Researcher: The target is a bacterial DUF4031 domain-containing protein: MAVYVDSLEEWGWVLRGRVVRSCHLFCDSVDLSELHDLASRIGMRRSWFQTSRAAPHYDLTAARRAAAVQLGAIEVGRRDAVEIWRARRAAVAAVQDEQ

The starting antibody Fv is: VH: EVKLEESGGGLVQAGGSMKLSCVASGFTLSDYFMNWVRQSPEKGLEWVAEIQSEDFLGATHYAESVKGRFSISRDDSRSTVYLQMNNLRAEDTGIYYCTRAPSKNKMAMAYWGQGTSVTVSS VL: DIVLTQSPASLAVSPGQRATISCRPSESDEDKPVSGLNWFQQKPGQPPKLLIYALFKRASGVPARFTGSGSGTDFSLNIHPMEEDDIAMYFCQQREKTVNTFGGGTKLEIK

This is the structural model for those sequences.
Amino acid sequence: MAVYVDSLEEWGWVLRGRVVRSCHLFCDSVDLSELHDLASRIGMRRSWFQTSRAAPHYDLTAARRAAAVQLGAIEVGRRDAVEIWRARRAAVAAVQDEQ
Amino acid sequence: EVKLEESGGGLVQAGGSMKLSCVASGFTLSDYFMNWVRQSPEKGLEWVAEIQSEDFLGATHYAESVKGRFSISRDDSRSTVYLQMNNLRAEDTGIYYCTRAPSKNKMAMAYWGQGTSVTVSS
Amino acid sequence: DIVLTQSPASLAVSPGQRATISCRPSESDEDKPVSGLNWFQQKPGQPPKLLIYALFKRASGVPARFTGSGSGTDFSLNIHPMEEDDIAMYFCQQREKTVNTFGGGTKLEIK
Repeated sequence: MAVYVDSLEEWGWVLRGRVVRSCHLFCDSVDLSELHDLASRIGMRRSWFQTSRAAPHYDLTAARRAAAVQLGAIEVGRRDAVEIWRARRAAVAAVQDEQ
Repeated sequence: EVKLEESGGGLVQAGGSMKLSCVASGFTLSDYFMNWVRQSPEKGLEWVAEIQSEDFLGATHYAESVKGRFSISRDDSRSTVYLQMNNLRAEDTGIYYCTRAPSKNKMAMAYWGQGTSVTVSS
Repeated sequence: DIVLTQSPASLAVSPGQRATISCRPSESDEDKPVSGLNWFQQKPGQPPKLLIYALFKRASGVPARFTGSGSGTDFSLNIHPMEEDDIAMYFCQQREKTVNTFGGGTKLEIK
């Protein structure tokens, strides 16, 4: 069970009047508790969580990305991020079919 | 050149269904966030639905006013985005625009079609 | 969901003067990165056209007389100098947690 960050890009986010680069914080697990725990420790509020069925994540600025890496988040590229989200979505579907 | 051409609008009875098409040219459809936005004199511009790029697994999101009734989809082989509208209401009347983001990994609504008119009669 | 309140609803400006259109989100968190506020122009019989995105960035082909700005929870579109070609409706728009919201619009006319 791992938590990941992808590359910083200009997604159109603004902070205090400046365009900022951001990345995604996400995990490979059906259970999101470890993701939420790491996010909390780097100062993210739970209400900032993007609850996408396909790609659940938090959006991080550079400072919070660096903090996530210090706490053990694994750096990945965008292609790897898509594959991790695909695999997780399949695992979610498999669990739902068992219930 | 980026072009978006909406079609499929017209007159429909309340409770009915209608499917709108947005034919895209000049770009690979699955690389971009795409949206439907509608406009009426009463409500102005109102966002309806989003389909995200394949980098985000084509995730879809809906305005609360249409959730459960409308479905956005795309067919990459036809370079077309669709909006399936079910259980239509008078308040769904308006001009429906298809939009595309300015570039990959962006979310703004940079390119707009000319729109297709939808009239829902009671 | 965020509500965007535009003001004024209608504005008449003489050519060469400054037009200022305001947009205020119902809620804002200064410590949270947000998707930038966007501005659209719509001339009669035409679709909306993106003018400004990410608060202050001009879209391709948009003249320098259009500028976007924001401070705290107040955002504005400035047009200076005003030209007759700028007669249009103007809308602000913001995306928050995958929800897109438009302001009610401002009609800009020649005084």

Modeller: Every structure here, and every gain or loss in affinity, is computed rather than measured.

Researcher: Numbering each chain sequentially, what about heavy-chain leucine 57 to phenylalanine with light-chain aspartate 29 to glutamate? Leu57 rests against target Ala54, Trp85, Arg86 and Arg89; Asp29 salt-bridges target Arg45.

Modeller: Predicted affinity falls sharply. No reliable pose emerges, so the contacts offer no explanation.

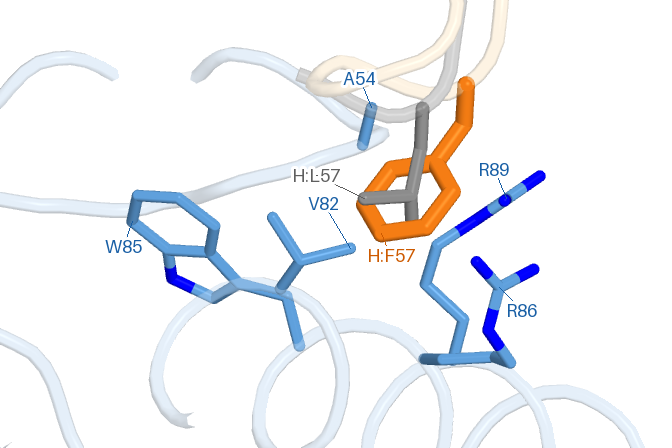
Heavy-chain leucine 57 to phenylalanine near target Trp85 and Arg86, with the old side chain gray, the new orange and target residues blue. Only one of the repeated predictions is pictured each time, with dashes for its possible hydrogen bonds; the discussion ignores those that don't recur across predictions.

Researcher: And heavy-chain phenylalanine 56 to valine with light-chain aspartate 29 to methionine? Phe56 touches target Trp11, His24 and Trp85.

Modeller: Predicted affinity falls, with placement uncertain. Losing a ring and a charge could each matter.

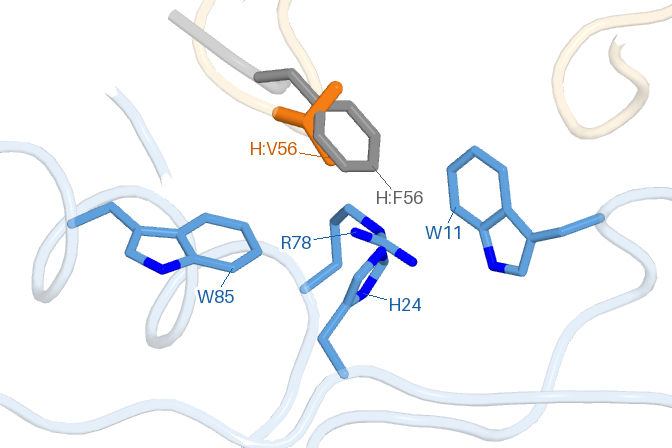
Heavy-chain phenylalanine 56 to valine near target Trp11, His24 and Trp85.

Researcher: Suppose heavy-chain phenylalanine 56 goes to arginine, and light-chain proline 33, which contacts target Trp13, to threonine?

Modeller: Again predicted affinity falls without a dependable pose. Both edits put polar groups beside aromatic surfaces, perhaps unfavorably.

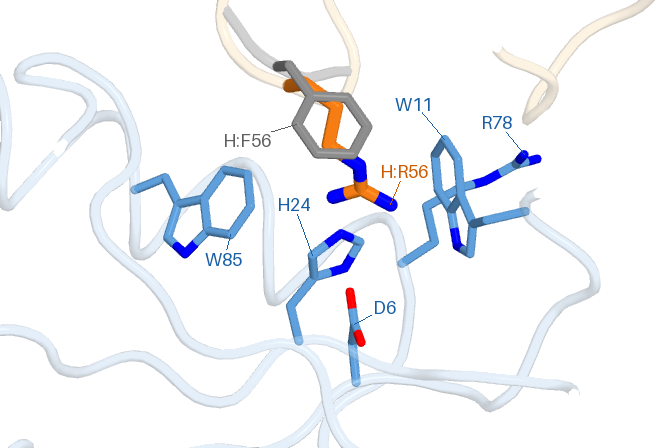
Heavy-chain phenylalanine 56 to arginine near target Asp6, Trp11 and Trp85.

Researcher: What of heavy-chain leucine 57 to isoleucine with light-chain phenylalanine 56 to leucine? That phenylalanine lies against target Val19.

Modeller: There is a large fall in predicted affinity. The pose is unresolved, though staying hydrophobic is apparently not enough.

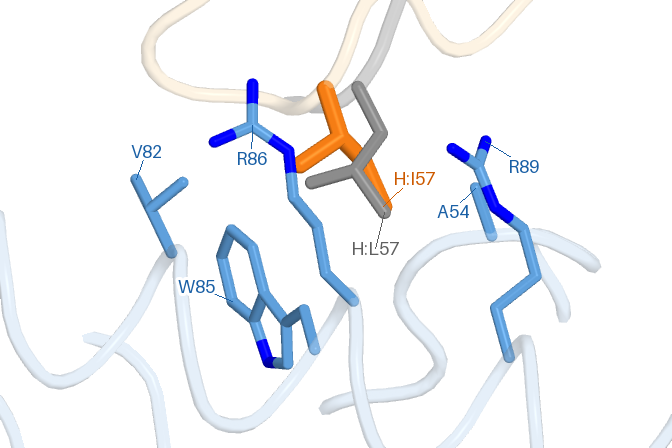
Heavy-chain leucine 57 to isoleucine near target Val82, Trp85 and Arg86.

Researcher: Take light-chain aspartate 29 to glycine and lysine 32 to arginine. The aspartate pairs with target Arg45, and the lysine touches target Trp48.

Modeller: Predicted affinity rises sharply, making this the running best. Arg32 keeps the Trp48 contact, while the salt bridges to target Arg45 and Arg16 disappear. Heavy-chain Phe33 now meets target Trp11, and heavy-chain Met107 and light-chain Arg95 reach target Trp13. Better seating around these tryptophans may outweigh the losses.

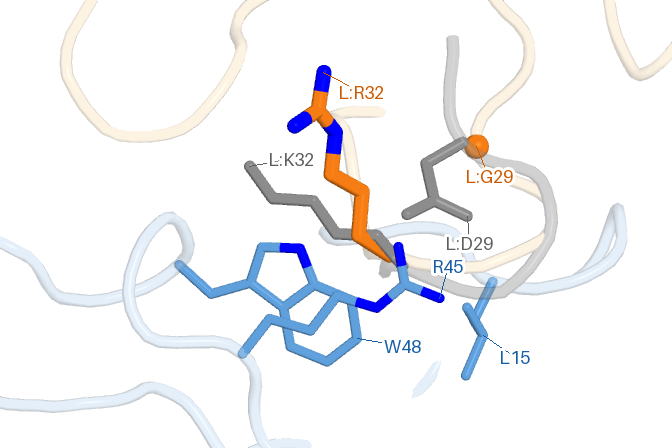
Light-chain aspartate 29 to glycine and lysine 32 to arginine near target Arg45 and Trp48.

Researcher: From there, heavy-chain lysine 106 to arginine and light-chain lysine 57 to tyrosine? Both engage target Glu10, by a backbone hydrogen bond and a salt bridge respectively.

Modeller: Predicted affinity falls. Arg106 keeps the hydrogen bond and takes over the salt bridge, and Tyr57 meets target Val19. Contacts elsewhere with target Trp13, Trp48 and Val82 are lost, possibly cancelling those gains.

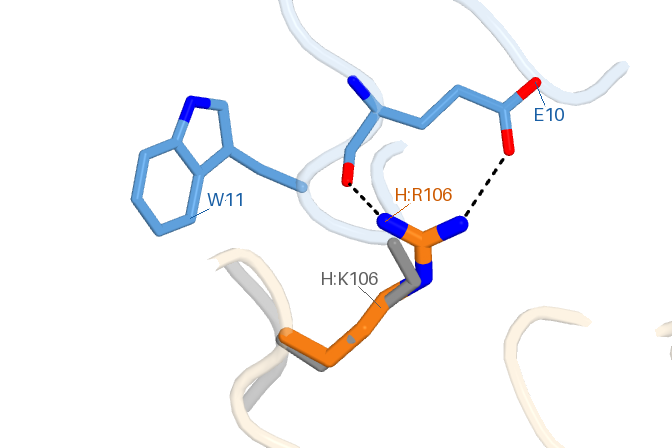
Heavy-chain lysine 106 to arginine near target Glu10 and Trp11.

Researcher: How about heavy-chain asparagine 105 to tyrosine with light-chain proline 33 to methionine? They touch target Trp11 and Trp13 respectively.

Modeller: Predicted affinity rises, and both edits join the running best. Each keeps its tryptophan, while Tyr105 adds target Arg78 and Met33 adds target Val20, Ser22 and Asp59. The larger side chains probably bury more surface, though their shares cannot be separated.

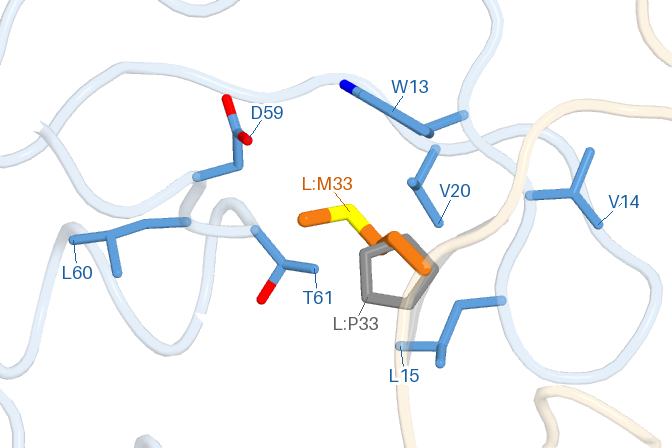
Light-chain proline 33 to methionine near target Trp13, Val20 and Asp59.

Researcher: What happens with heavy-chain phenylalanine 33 to leucine and light-chain glycine 36 to serine? Phe33 contacts target Trp11; Gly36 hydrogen-bonds to target Gly12, backbone to backbone.

Modeller: A steep fall in predicted affinity follows. Ser36 preserves the bond, but Leu33 has no lasting target contact. Lost aromatic packing is a plausible cause, as is strain from replacing glycine.

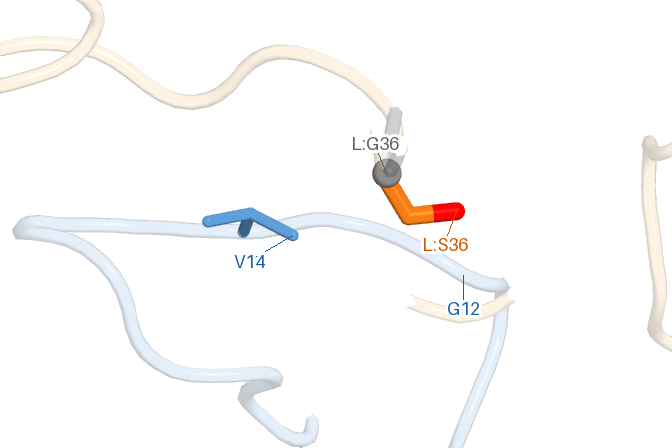
Light-chain glycine 36 to serine near target Gly12 and Val14.

Researcher: And heavy-chain tyrosine 105 to asparagine with light-chain lysine 57 to tyrosine? Tyr105 spans target Trp11 and Arg78; Lys57 now has no consistent partner.

Modeller: Predicted affinity falls a long way. Asn105 retains only Trp11. Tyr57 reaches target Val19, while light-chain Leu55 loses it and target Arg18, so both the missing ring and the added one may hurt.

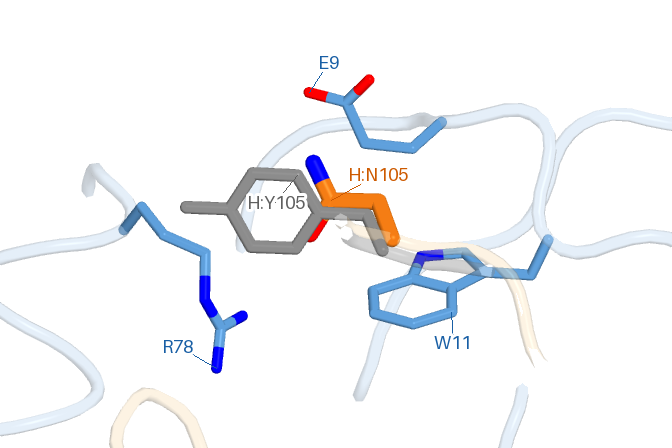
Heavy-chain tyrosine 105 to asparagine near target Trp11 and Arg78.

Researcher: Consider heavy-chain phenylalanine 56 to leucine and light-chain leucine 55 to isoleucine. Phe56 now touches target Trp11, His24, Ala55, His57 and Trp85; Leu55 covers target Val14, Arg18 and Val19.

Modeller: This variant's predicted affinity falls. Leu56 gives up Ala55 and His57, and Ile55 keeps only Val14. Both seem to fill their sites less fully.

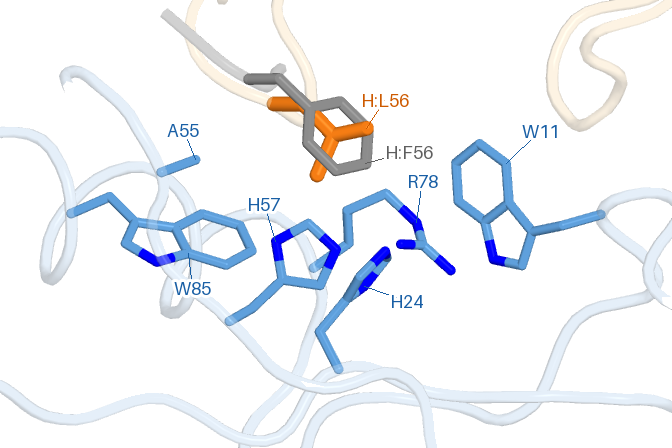
Heavy-chain phenylalanine 56 to leucine near target Trp11, His57 and Trp85.

Researcher: What about light-chain leucine 55 to valine with heavy-chain leucine 57 to phenylalanine? Leu57 holds its original contacts plus target Val82.

Modeller: Predicted affinity falls heavily. Phe57 keeps the same partners, but Val55 only grazes target Val14, and heavy-chain Phe33 loses target Trp11. Valine may be too short, or the ring may shift the fit.

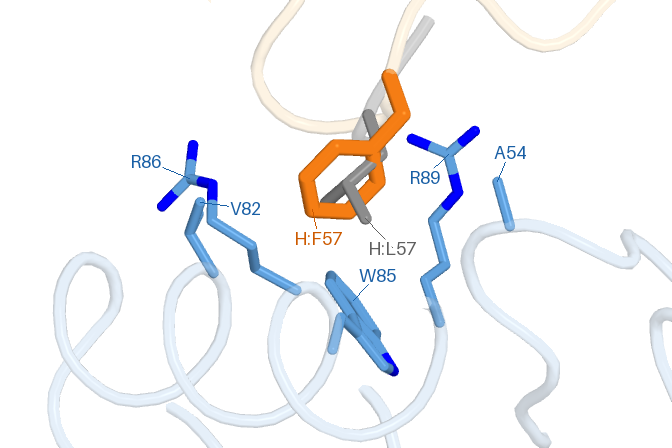
Heavy-chain leucine 57 to phenylalanine near target Val82, Trp85 and Arg89.

Researcher: And heavy-chain alanine 59 to leucine with lysine 106 to serine? Ala59 skims target Ser52 and Ala54; Lys106 bonds to the target Glu10 backbone.

Modeller: The fall in predicted affinity is large. Ser106 loses that bond, presumably lacking the reach. Leu59 meets target Ala54 and Ala55 but may crowd its neighbors, since heavy-chain Phe56 and Leu57 both shed contacts.

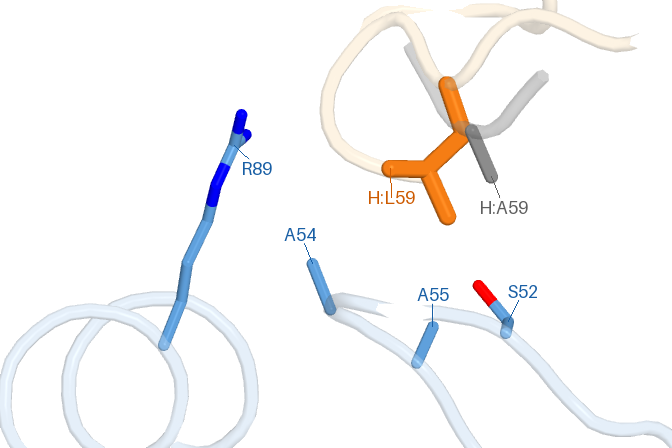
Heavy-chain alanine 59 to leucine near target Ser52, Ala54 and Ala55.

Researcher: Suppose heavy-chain tyrosine 105, against target Trp11 and Arg78, goes to phenylalanine, and light-chain glutamate 30, brushing target Leu15 and Arg16, to tyrosine?

Modeller: Predicted affinity falls steeply. Phe105 trades Arg78 for target Glu9, suggesting a role for the hydroxyl. Tyr30 leans on Arg16, but removes a negative charge beside it, which could also cost.

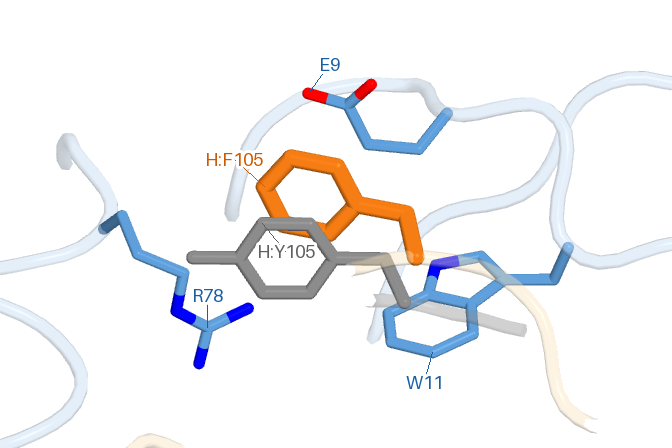
Heavy-chain tyrosine 105 to phenylalanine near target Glu9, Trp11 and Arg78.

Researcher: What of heavy-chain alanine 59 to valine with light-chain serine 35 to valine? Ala59 sits lightly by target Ser52 and Ala54, and Ser35 by target Gly12, Trp13 and Val14.

Modeller: Predicted affinity falls markedly, with no trustworthy pose. Branched side chains might crowd either spot.

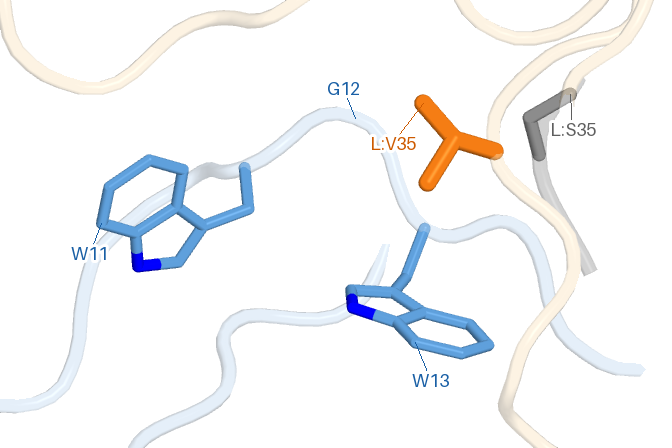
Light-chain serine 35 to valine near target Trp11, Gly12 and Trp13.

Researcher: And light-chain glycine 29 to aspartate with arginine 32 to glutamate? Gly29 hardly contacts target Leu15; Arg32 rests on target Trp48.

Modeller: Predicted affinity rises, giving a new running best. Asp29 restores the salt bridge to target Arg45, and Glu32 stays on Trp48, joined by light-chain Asp31. An acidic loop plausibly suits the nearby target arginines. The earlier gain came with Asp29 removed, however, so its value may depend on its neighbors.

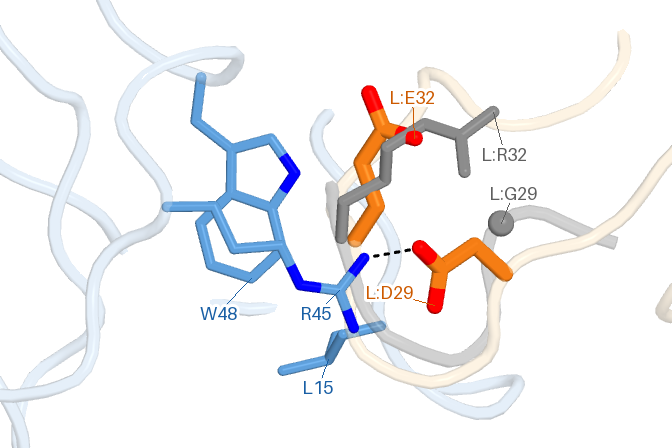
Light-chain glycine 29 to aspartate and arginine 32 to glutamate near target Arg45 and Trp48.

Researcher: Which design is best overall?

Modeller: That one, with predicted affinity far above the start and a confidently modelled interface. It carries heavy-chain asparagine 105 to tyrosine, and light-chain lysine 32 to glutamate and proline 33 to methionine: VH: EVKLEESGGGLVQAGGSMKLSCVASGFTLSDYFMNWVRQSPEKGLEWVAEIQSEDFLGATHYAESVKGRFSISRDDSRSTVYLQMNNLRAEDTGIYYCTRAPSKYKMAMAYWGQGTSVTVSS VL: DIVLTQSPASLAVSPGQRATISCRPSESDEDEMVSGLNWFQQKPGQPPKLLIYALFKRASGVPARFTGSGSGTDFSLNIHPMEEDDIAMYFCQQREKTVNTFGGGTKLEIK

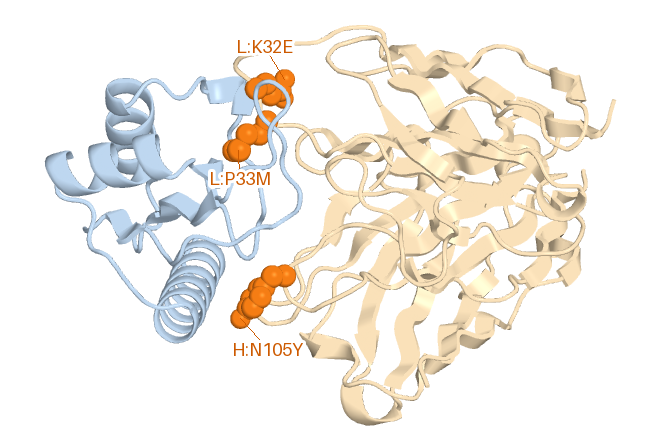
The final complex, target pale blue and binder pale orange, with side chains differing from the start as orange spheres.

Researcher: What does this target want from a binder?

Modeller: The predictions favor covering its tryptophans. Heavy-chain aromatics Phe33, Phe56 and Tyr105 surround target Trp11, heavy-chain Leu57 lies against target Trp85, and heavy-chain Met107 and light-chain Met33 cover target Trp13. Light-chain Leu55 supplies hydrophobic contact with target Val19.

On the polar side, they favor acidic light-chain residues at 29, 31 and 32 around target Arg16, Arg45 and Trp48, and heavy-chain Lys106 reaching the target Glu10 backbone. Light-chain Val34 and Gly36 pair with the backbone of target Val14 and Gly12.

Because the edits come in pairs, the cautions are tentative: avoid replacing those heavy-chain aromatics or either leucine, enlarging heavy-chain Ala59 or light-chain Ser35 and Gly36, or putting tyrosine at light-chain 30 or 57.